Side-chain swaps in a nanobody against a Nitrosomonas TIR domain-containing protein

The target was a TIR domain-containing protein from Nitrosomonas: MATKLFLSHAHDEAEFALKFADWLEVAFSRSVEVICTSRPSHRIGSGHMVTTGIMKHLRDSKVALSLLTPHGVSNPWLFYEMGAAHALELVFIPCLARGSRFSDLPPQAWEYQGAELYSDADLAKFVRDLAHILKLECPKMIHAKAILGILSSEAV

The starting nanobody, numbered sequentially along its chain, was: QVQLQESGGGLVQAGGSLRLSCAASGSTSSIYITGWYRQAPGKEREQVAGINDYGSTRYADSVKGRFTISRDNDTVYLQMNSLKPEDTAVYYCAAILLYVSGSGGRAKYWGQGTQVTVSS

Here is the predicted structure of the unmutated complex.
């Protein structure tokens, strides 16, 4: 049975998120399943059904990943995800891509080890740390070139 | 238990420099010093510089361009240049224990602090 990971992403970045999720599943020889969930892009409080859906996916997961492009680092739903992961006792990992940087995160998020996914070395570290957290064998090959072009392209 | 030891504080004239260091005793591969905070008398503790496990850094606007955070193995440094009297504070390093399941995060640890005093 595959270990489930939560991956949140901006609504208009679903194709990017699915490519990242597939890459991650392949890296672990499909021993993990990535549950992609669209973040609310605006309006807090008017979408109770959306917040309920996010909580269900978080409860089903062992690790919560937040895919953060420049638009994502300013989205207040980041704090909701951090709080929910804390309450559910999940490890929370901000995944910075497409131009976002650790310095773009609000100070409250500095305590999380935001992974800047812009190099082979950083991707290898991310996968190694994730394998350790999940108590899985660390993949020997992660096919970094397959995903780096997408992770490093500027978000528009 | 993890203990953090700050050093390098002291008295310095305005325009001078100090270098703070922070090391963890009893350290494990899971401990990570995340940065430096400061607290002046009668004020709230504020974060002045951060560094993550990937080496990325962040600075408060009030110190940007004057302070530099760096890591060498298990020791984290804060190089403080062009010091001003307003930089006078107790400086604390902070660390987290990575990969701790069970809280969505990690235990956070503080050092006892080192006094930095900048005379005019």
């Amino acid at each position: 049975m595959a270990t489930k990971l939560f991956l949140s992403h901006a609504h208009d970045e679903a194709e990017f998120a699915l490519k990242f999720a597939d890459w991650l599943e392949v890296a672990f020889s499909r021993s993990v399943e990535v549950i992609c969930t669209s973040r609310p892009s605006h309006r807090i409080g008017s979408g109770h059904m959306v917040t309920t859906g996010i909580m269900k996916h978080l409860r089903d997961s062992k690790v919560a990943l937040s895919l953060l492009t420049p638009h994502g680092v300013s989205n207040p739903w980041l704090f909701y995800e951090m709080g929910a992961a804390h309450a559910l006792e999940l490890v929370f990992i901000p995944c910075l891509a497409r131009g976002s940087r650790f310095s773009d995160l609000p100070p409250q998020a500095w305590e999380y080890q935001g992974a800047e996914l812009y190099s082979d070395a950083d991707l290898a570290k991310f996968v190694r740390d994730l394998a350790h957290i999940l108590k899985l064998e660390c993949p020997k090959m992660i096919h970094a070139k397959a995903i780096l072009g997408i992770l490093s392209s500027e978000a528009v | 238990q993890v203990q953090l030891q700050e050093s390098g504080g002291g008295l310095v004239q305005a325009g001078g420099s100090l270098r703070l260091s922070c090391a963890a005793s009893g350290s494990t591969s899971s401990i990570y010093i995340t940065g430096w905070y400061r607290q002046a008398p009668g004020k709230e503790r504020e974060q002045v510089a951060g560094i993550n496990d990937y080496g990325s850094t962040r600075y408060a606007d009030s110190v940007k361009g004057r302070f530099t955070i760096s890591r060498d193995n298990d020791t984290v440094y804060l190089q403080m240049n062009s010091l001003k009297p307003e930089d006078t504070a107790v400086y604390y390093c902070a660390a987290i224990l990575l990969y701790v399941s069970g809280s969505g995060g990690r235990a956070k640890y503080w050092g006892q602090g080192t006094q930095v005093t900048v005379s005019s």

Every structure and outcome described here was predicted by computation, and none was measured.

1. With the CDR1 swap I33L, predicted binding improved. Isoleucine had made no consistent contact with the target, whereas leucine lay against target E111. Binder I96 also reached E111 and binder Y54 met target Q113, while binder R58 left target P107. Leucine branches farther from the backbone, which may have suited this surface. This became the working design.

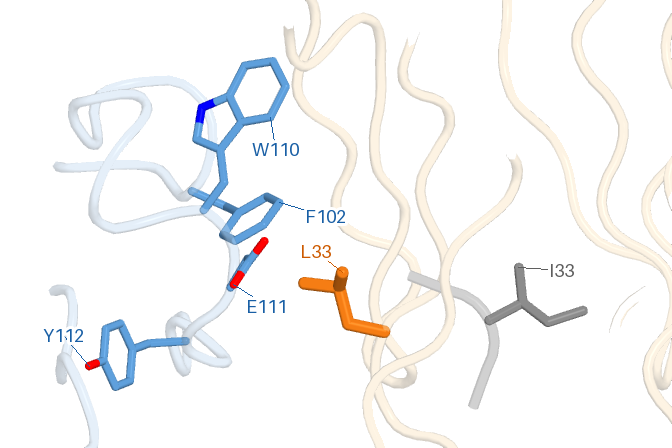
I33L near target F102, W110, E111 and Y112, with the old binder overlaid on the new pose, the old side chain gray, the new one orange and target residues blue. Each close-up shows one of several predicted models, with close polar atoms joined by dashes; the text counts only contacts that most of the models share.

2. Combining Y32L in CDR1 with T57N in CDR2 gave a large predicted loss. Leucine still rested against target Q113, as tyrosine had, and binder position 57 only grazed target F102 and S103 with either side chain. Binder L33 gained contact with target F102. These contacts did not explain the loss or assign it to either swap, and both were dropped.

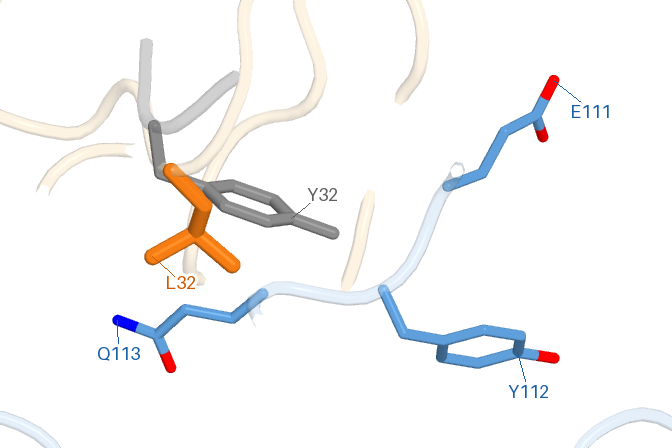
Y32L beside target E111, Y112 and Q113.

3. The design carrying G104L in CDR3 ranked far lower. Glycine had lightly touched target E89, L90 and V91; leucine instead brushed target H86 and Y112. The pose shifted, and binder L33 lost target E111. The loop may have needed the small size or backbone freedom of glycine, which was retained.

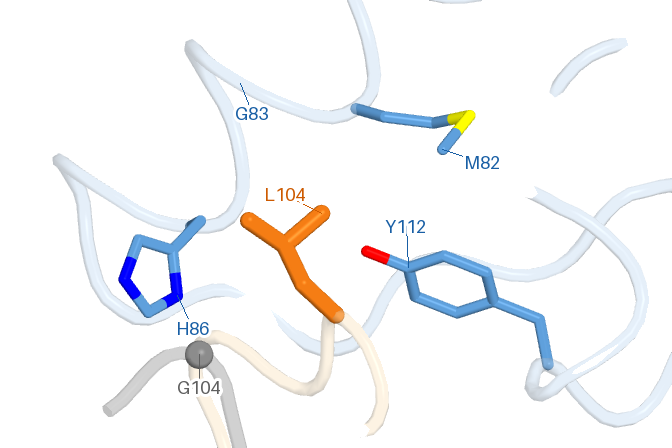
G104L near target M82, G83, H86 and Y112, with the old binder overlaid on the new pose.

4. Y54D in CDR2 sharply reduced predicted binding. Tyrosine had spread across target Q113, A115, D122 and K125, but with aspartate the binder could not be placed reliably. Removing a broad ring and adding negative charge near target D122 were both plausible causes. The working design kept Y54.

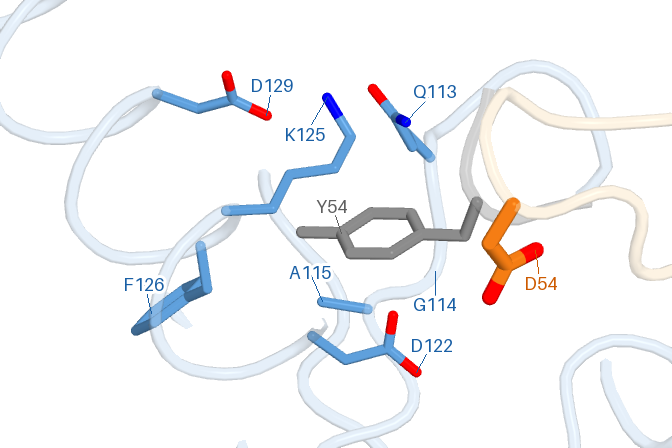
Y54D overlaid on the earlier design's pose, near target Q113, A115, D122, K125 and D129.

5. Together, binder swaps Y32E in CDR1 and S103Y in CDR3 were predicted to be deleterious. Glutamate preserved the contact with target Q113 and added a hydrogen bond to it through the binder backbone. Serine had skimmed target E89, and its replacement only skimmed target E89, L90 and V91. Elsewhere, binder L33 met target F102, and binder R58 hydrogen-bonded to the backbone of target W110. The added contacts did not account for the loss, and neither swap was kept.

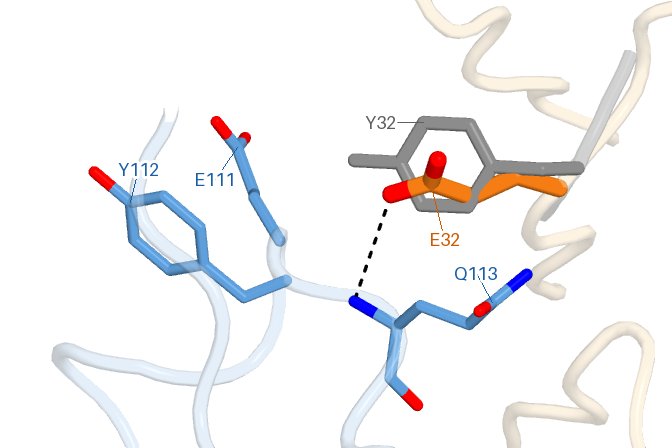
Y32E beside target E111, Y112 and Q113.

6. N52G in CDR2 produced a large predicted loss. In the working design, asparagine made only glancing contact with target F102, Q113 and G114, yet the glycine variant had no dependable pose. Such light contacts explained little, though asparagine may have helped hold the loop in shape. The swap was discarded.

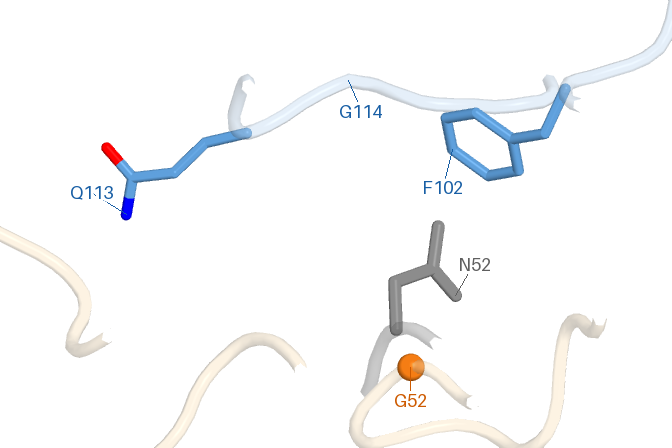
N52G near target F102, Q113 and G114.

7. With I96L in CDR3, the design ranked lower. Both isomers lay against target E111, so the contacts offered no explanation. The same exchange had been favored at binder position 33, a reminder that the effect of a conservative swap depends on its setting. I96 stayed.

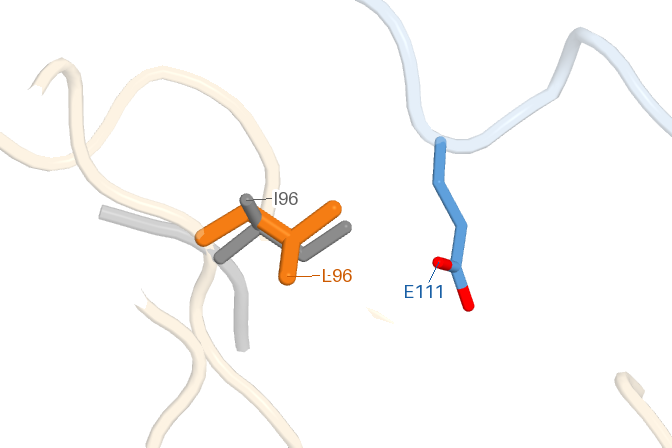
I96L beside target E111.

8. Y32D in CDR1 was predicted to be strongly deleterious. Tyrosine had rested against target Q113, while aspartate left the binder without a reliable placement. Unlike the earlier swaps at this position, this one was made alone. A preference for the aromatic ring would fit the leucine, glutamate and aspartate designs alike, although the first two carried another swap. Y32 was retained.

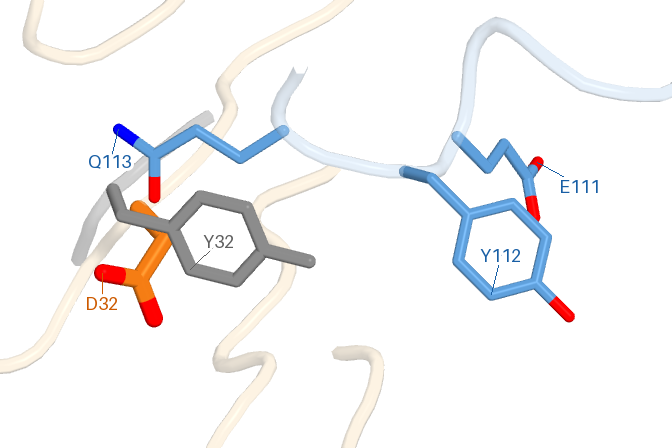
Y32D beside target E111, Y112 and Q113.

9. L98K in CDR3 brought a predicted gain. Lysine kept leucine's contact with target Q113, although its positive charge lay near that of target K125. Binder Y32 gained contact with target Y112 and a hydrogen bond to the backbone of target G114. Binder Y54 reached target F102 but left Q113 and D122, and binder D53 no longer pressed against target K125. The benefit may have come from this rearrangement, since lysine itself found no new attractive partner. K98 joined L33 in the working design.

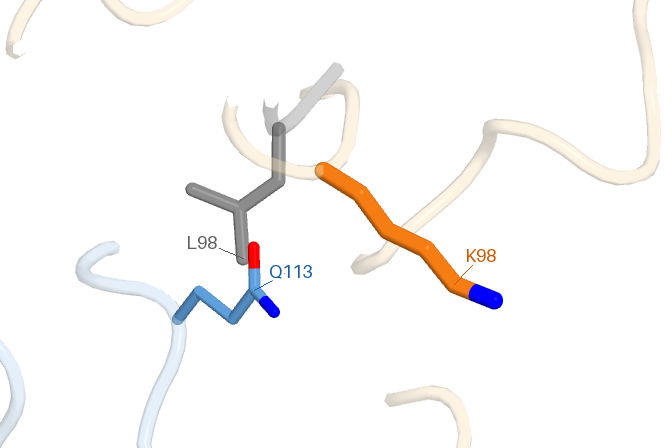
L98K beside target Q113.

10. Pairing R58G in CDR2 with S101P in CDR3 improved predicted binding. Arginine had leaned on target W110, whereas glycine only grazed target F102, S103 and W110. Binder framework residue Q47 now met target P107 and hydrogen-bonded to the backbones of target P107 and Q108, while binder Y54 lost target F102. Proline kept serine's contact with target K135 and added target H132. Removing arginine may have let the framework approach, and proline may have steadied CDR3, but their contributions were not separated. Both were carried forward.

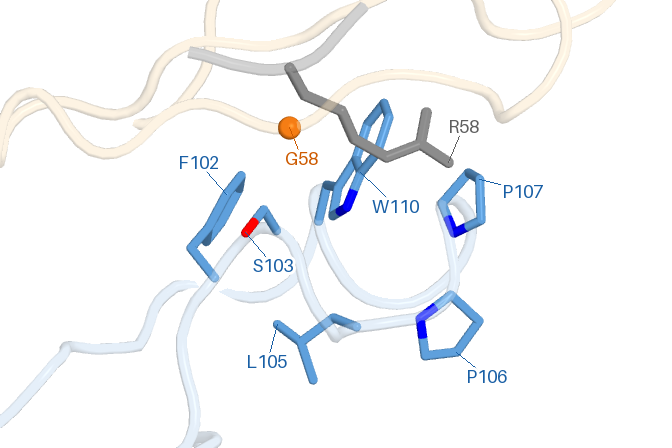
R58G near target F102, S103, P107 and W110.

11. L33I, which restored the starting CDR1 residue, ranked lower. Leucine had by now been touching target W110 as well as E111, and isoleucine held neither steadily. Binder Y32 lost its contact with target Y112 and its hydrogen bond to target G114, and binder Q47 lost its bond to target P107. New hydrogen bonds from binder N52 and D53 to target G114 and Q113, respectively, apparently did not compensate. Leucine, now favored in two backgrounds, remained.

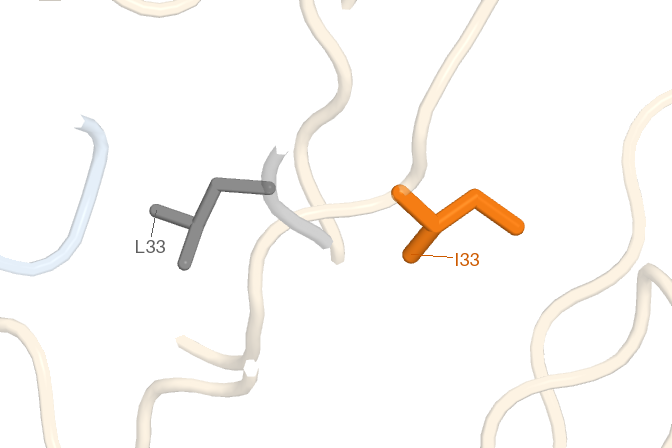
L33I with the old binder overlaid on the new pose and no target residue near enough to be drawn.

12. S56Y in CDR2 was predicted to be about neutral. Serine had contacted target F102. Tyrosine also reached target A115, E116 and D122, hydrogen-bonding to D122 and to the E116 backbone. Meanwhile binder N52 lost its packing against target F102, as did binder Y99 against target F92, so gains and losses may have cancelled. The working design kept S56.

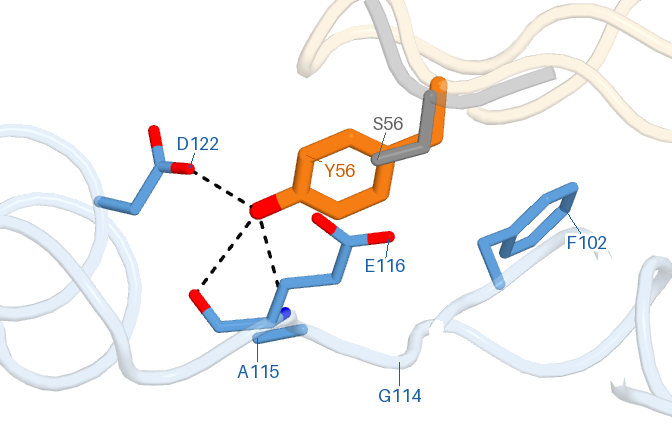
S56Y among target F102, G114, A115, E116 and D122.

13. After Y59K in CDR2, predicted binding was essentially unchanged. Either side chain merely brushed target W110, which probably explained why a ring could be exchanged for a charge with so little effect. The swap was not adopted.

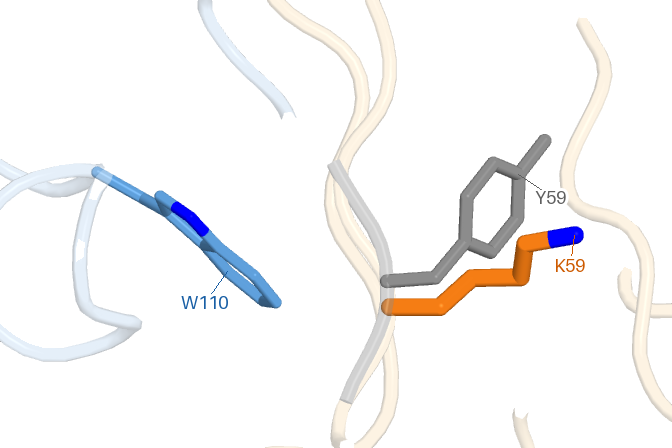
Y59K near target W110.

14. The binder swaps N52M in CDR2 and G102Y in CDR3 greatly reduced predicted binding. Asparagine had lain against target F102, and glycine had lightly touched target I133 and K135; the variant yielded no trustworthy pose. Losing asparagine may have mattered, as with N52G, or tyrosine may have crowded CDR3. Neither swap could be singled out, and both were dropped.

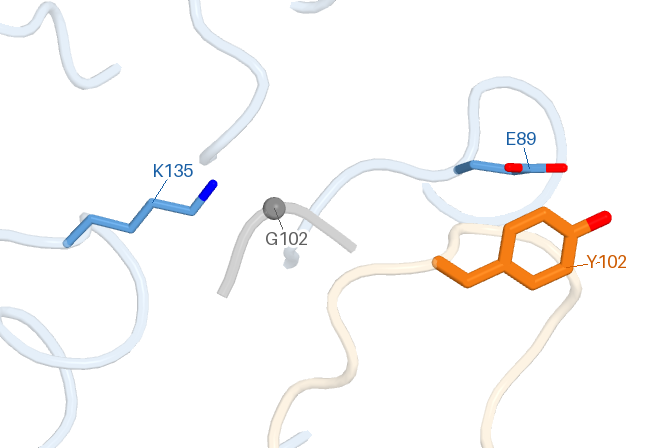
G102Y overlaid on the earlier design's pose, near target E89 and K135.

15. Y99M in CDR3 led to a predicted loss. Tyrosine had nestled among target V91, F92, Q113 and I133 and hydrogen-bonded to the F92 backbone. Methionine kept V91, I133 and the bond from its own backbone to Q113, but lost F92 and the packing against Q113. Binder Y32 gained a hydrogen bond to the backbone of target Y112. This largely nonpolar patch seemed to prefer a ring tipped with a hydroxyl, and Y99 stayed.

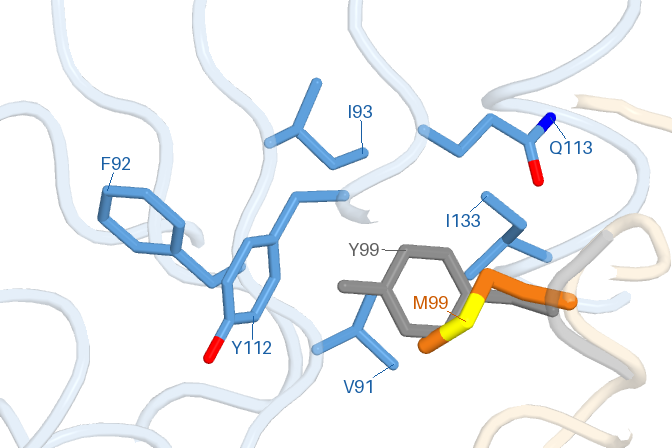
Y99M among target V91, F92, I93, Y112, Q113 and I133.

The best design overall was design 10, which carried I33L, R58G, L98K and S101P. It ranked far higher than the start and had a confidently predicted interface. Its sequence was: QVQLQESGGGLVQAGGSLRLSCAASGSTSSIYLTGWYRQAPGKEREQVAGINDYGSTGYADSVKGRFTISRDNDTVYLQMNSLKPEDTAVYYCAAILKYVPGSGGRAKYWGQGTQVTVSS

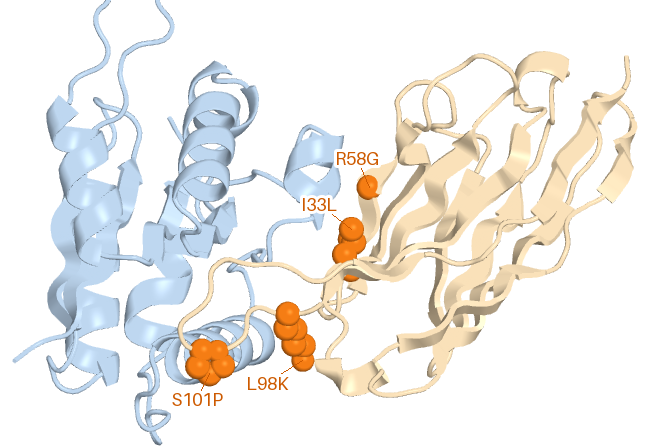
The whole final complex, with the target pale blue, the binder pale orange and side chains that differ from the start as orange spheres.

The predictions favored a binder that covered target residues W110 to A115 and the neighboring surface with tyrosines at positions 32, 54 and 99. Binder Y32 lay against target Y112 and Q113, binder Y54 against target A115, D122 and K125, and binder Y99 against target V91, F92, Q113 and I133. Each also hydrogen-bonded to the target backbone. Around target E111, shape appeared to matter, with leucine preferred at binder position 33 and isoleucine at 96. Binder Y37 and K108 supplied a hydrogen bond and a salt bridge to that glutamate, although neither was varied.

Also favored in the binder were asparagine at 52, lysine at 98, glycine at 104, and glycine at 58 together with proline at 101. Positions 56 and 59 tolerated the swaps tried. The predictions argued against aspartate at 32 or 54, glycine at 52, methionine at 99 and leucine at 104, and against judging a swap only by the contacts it added.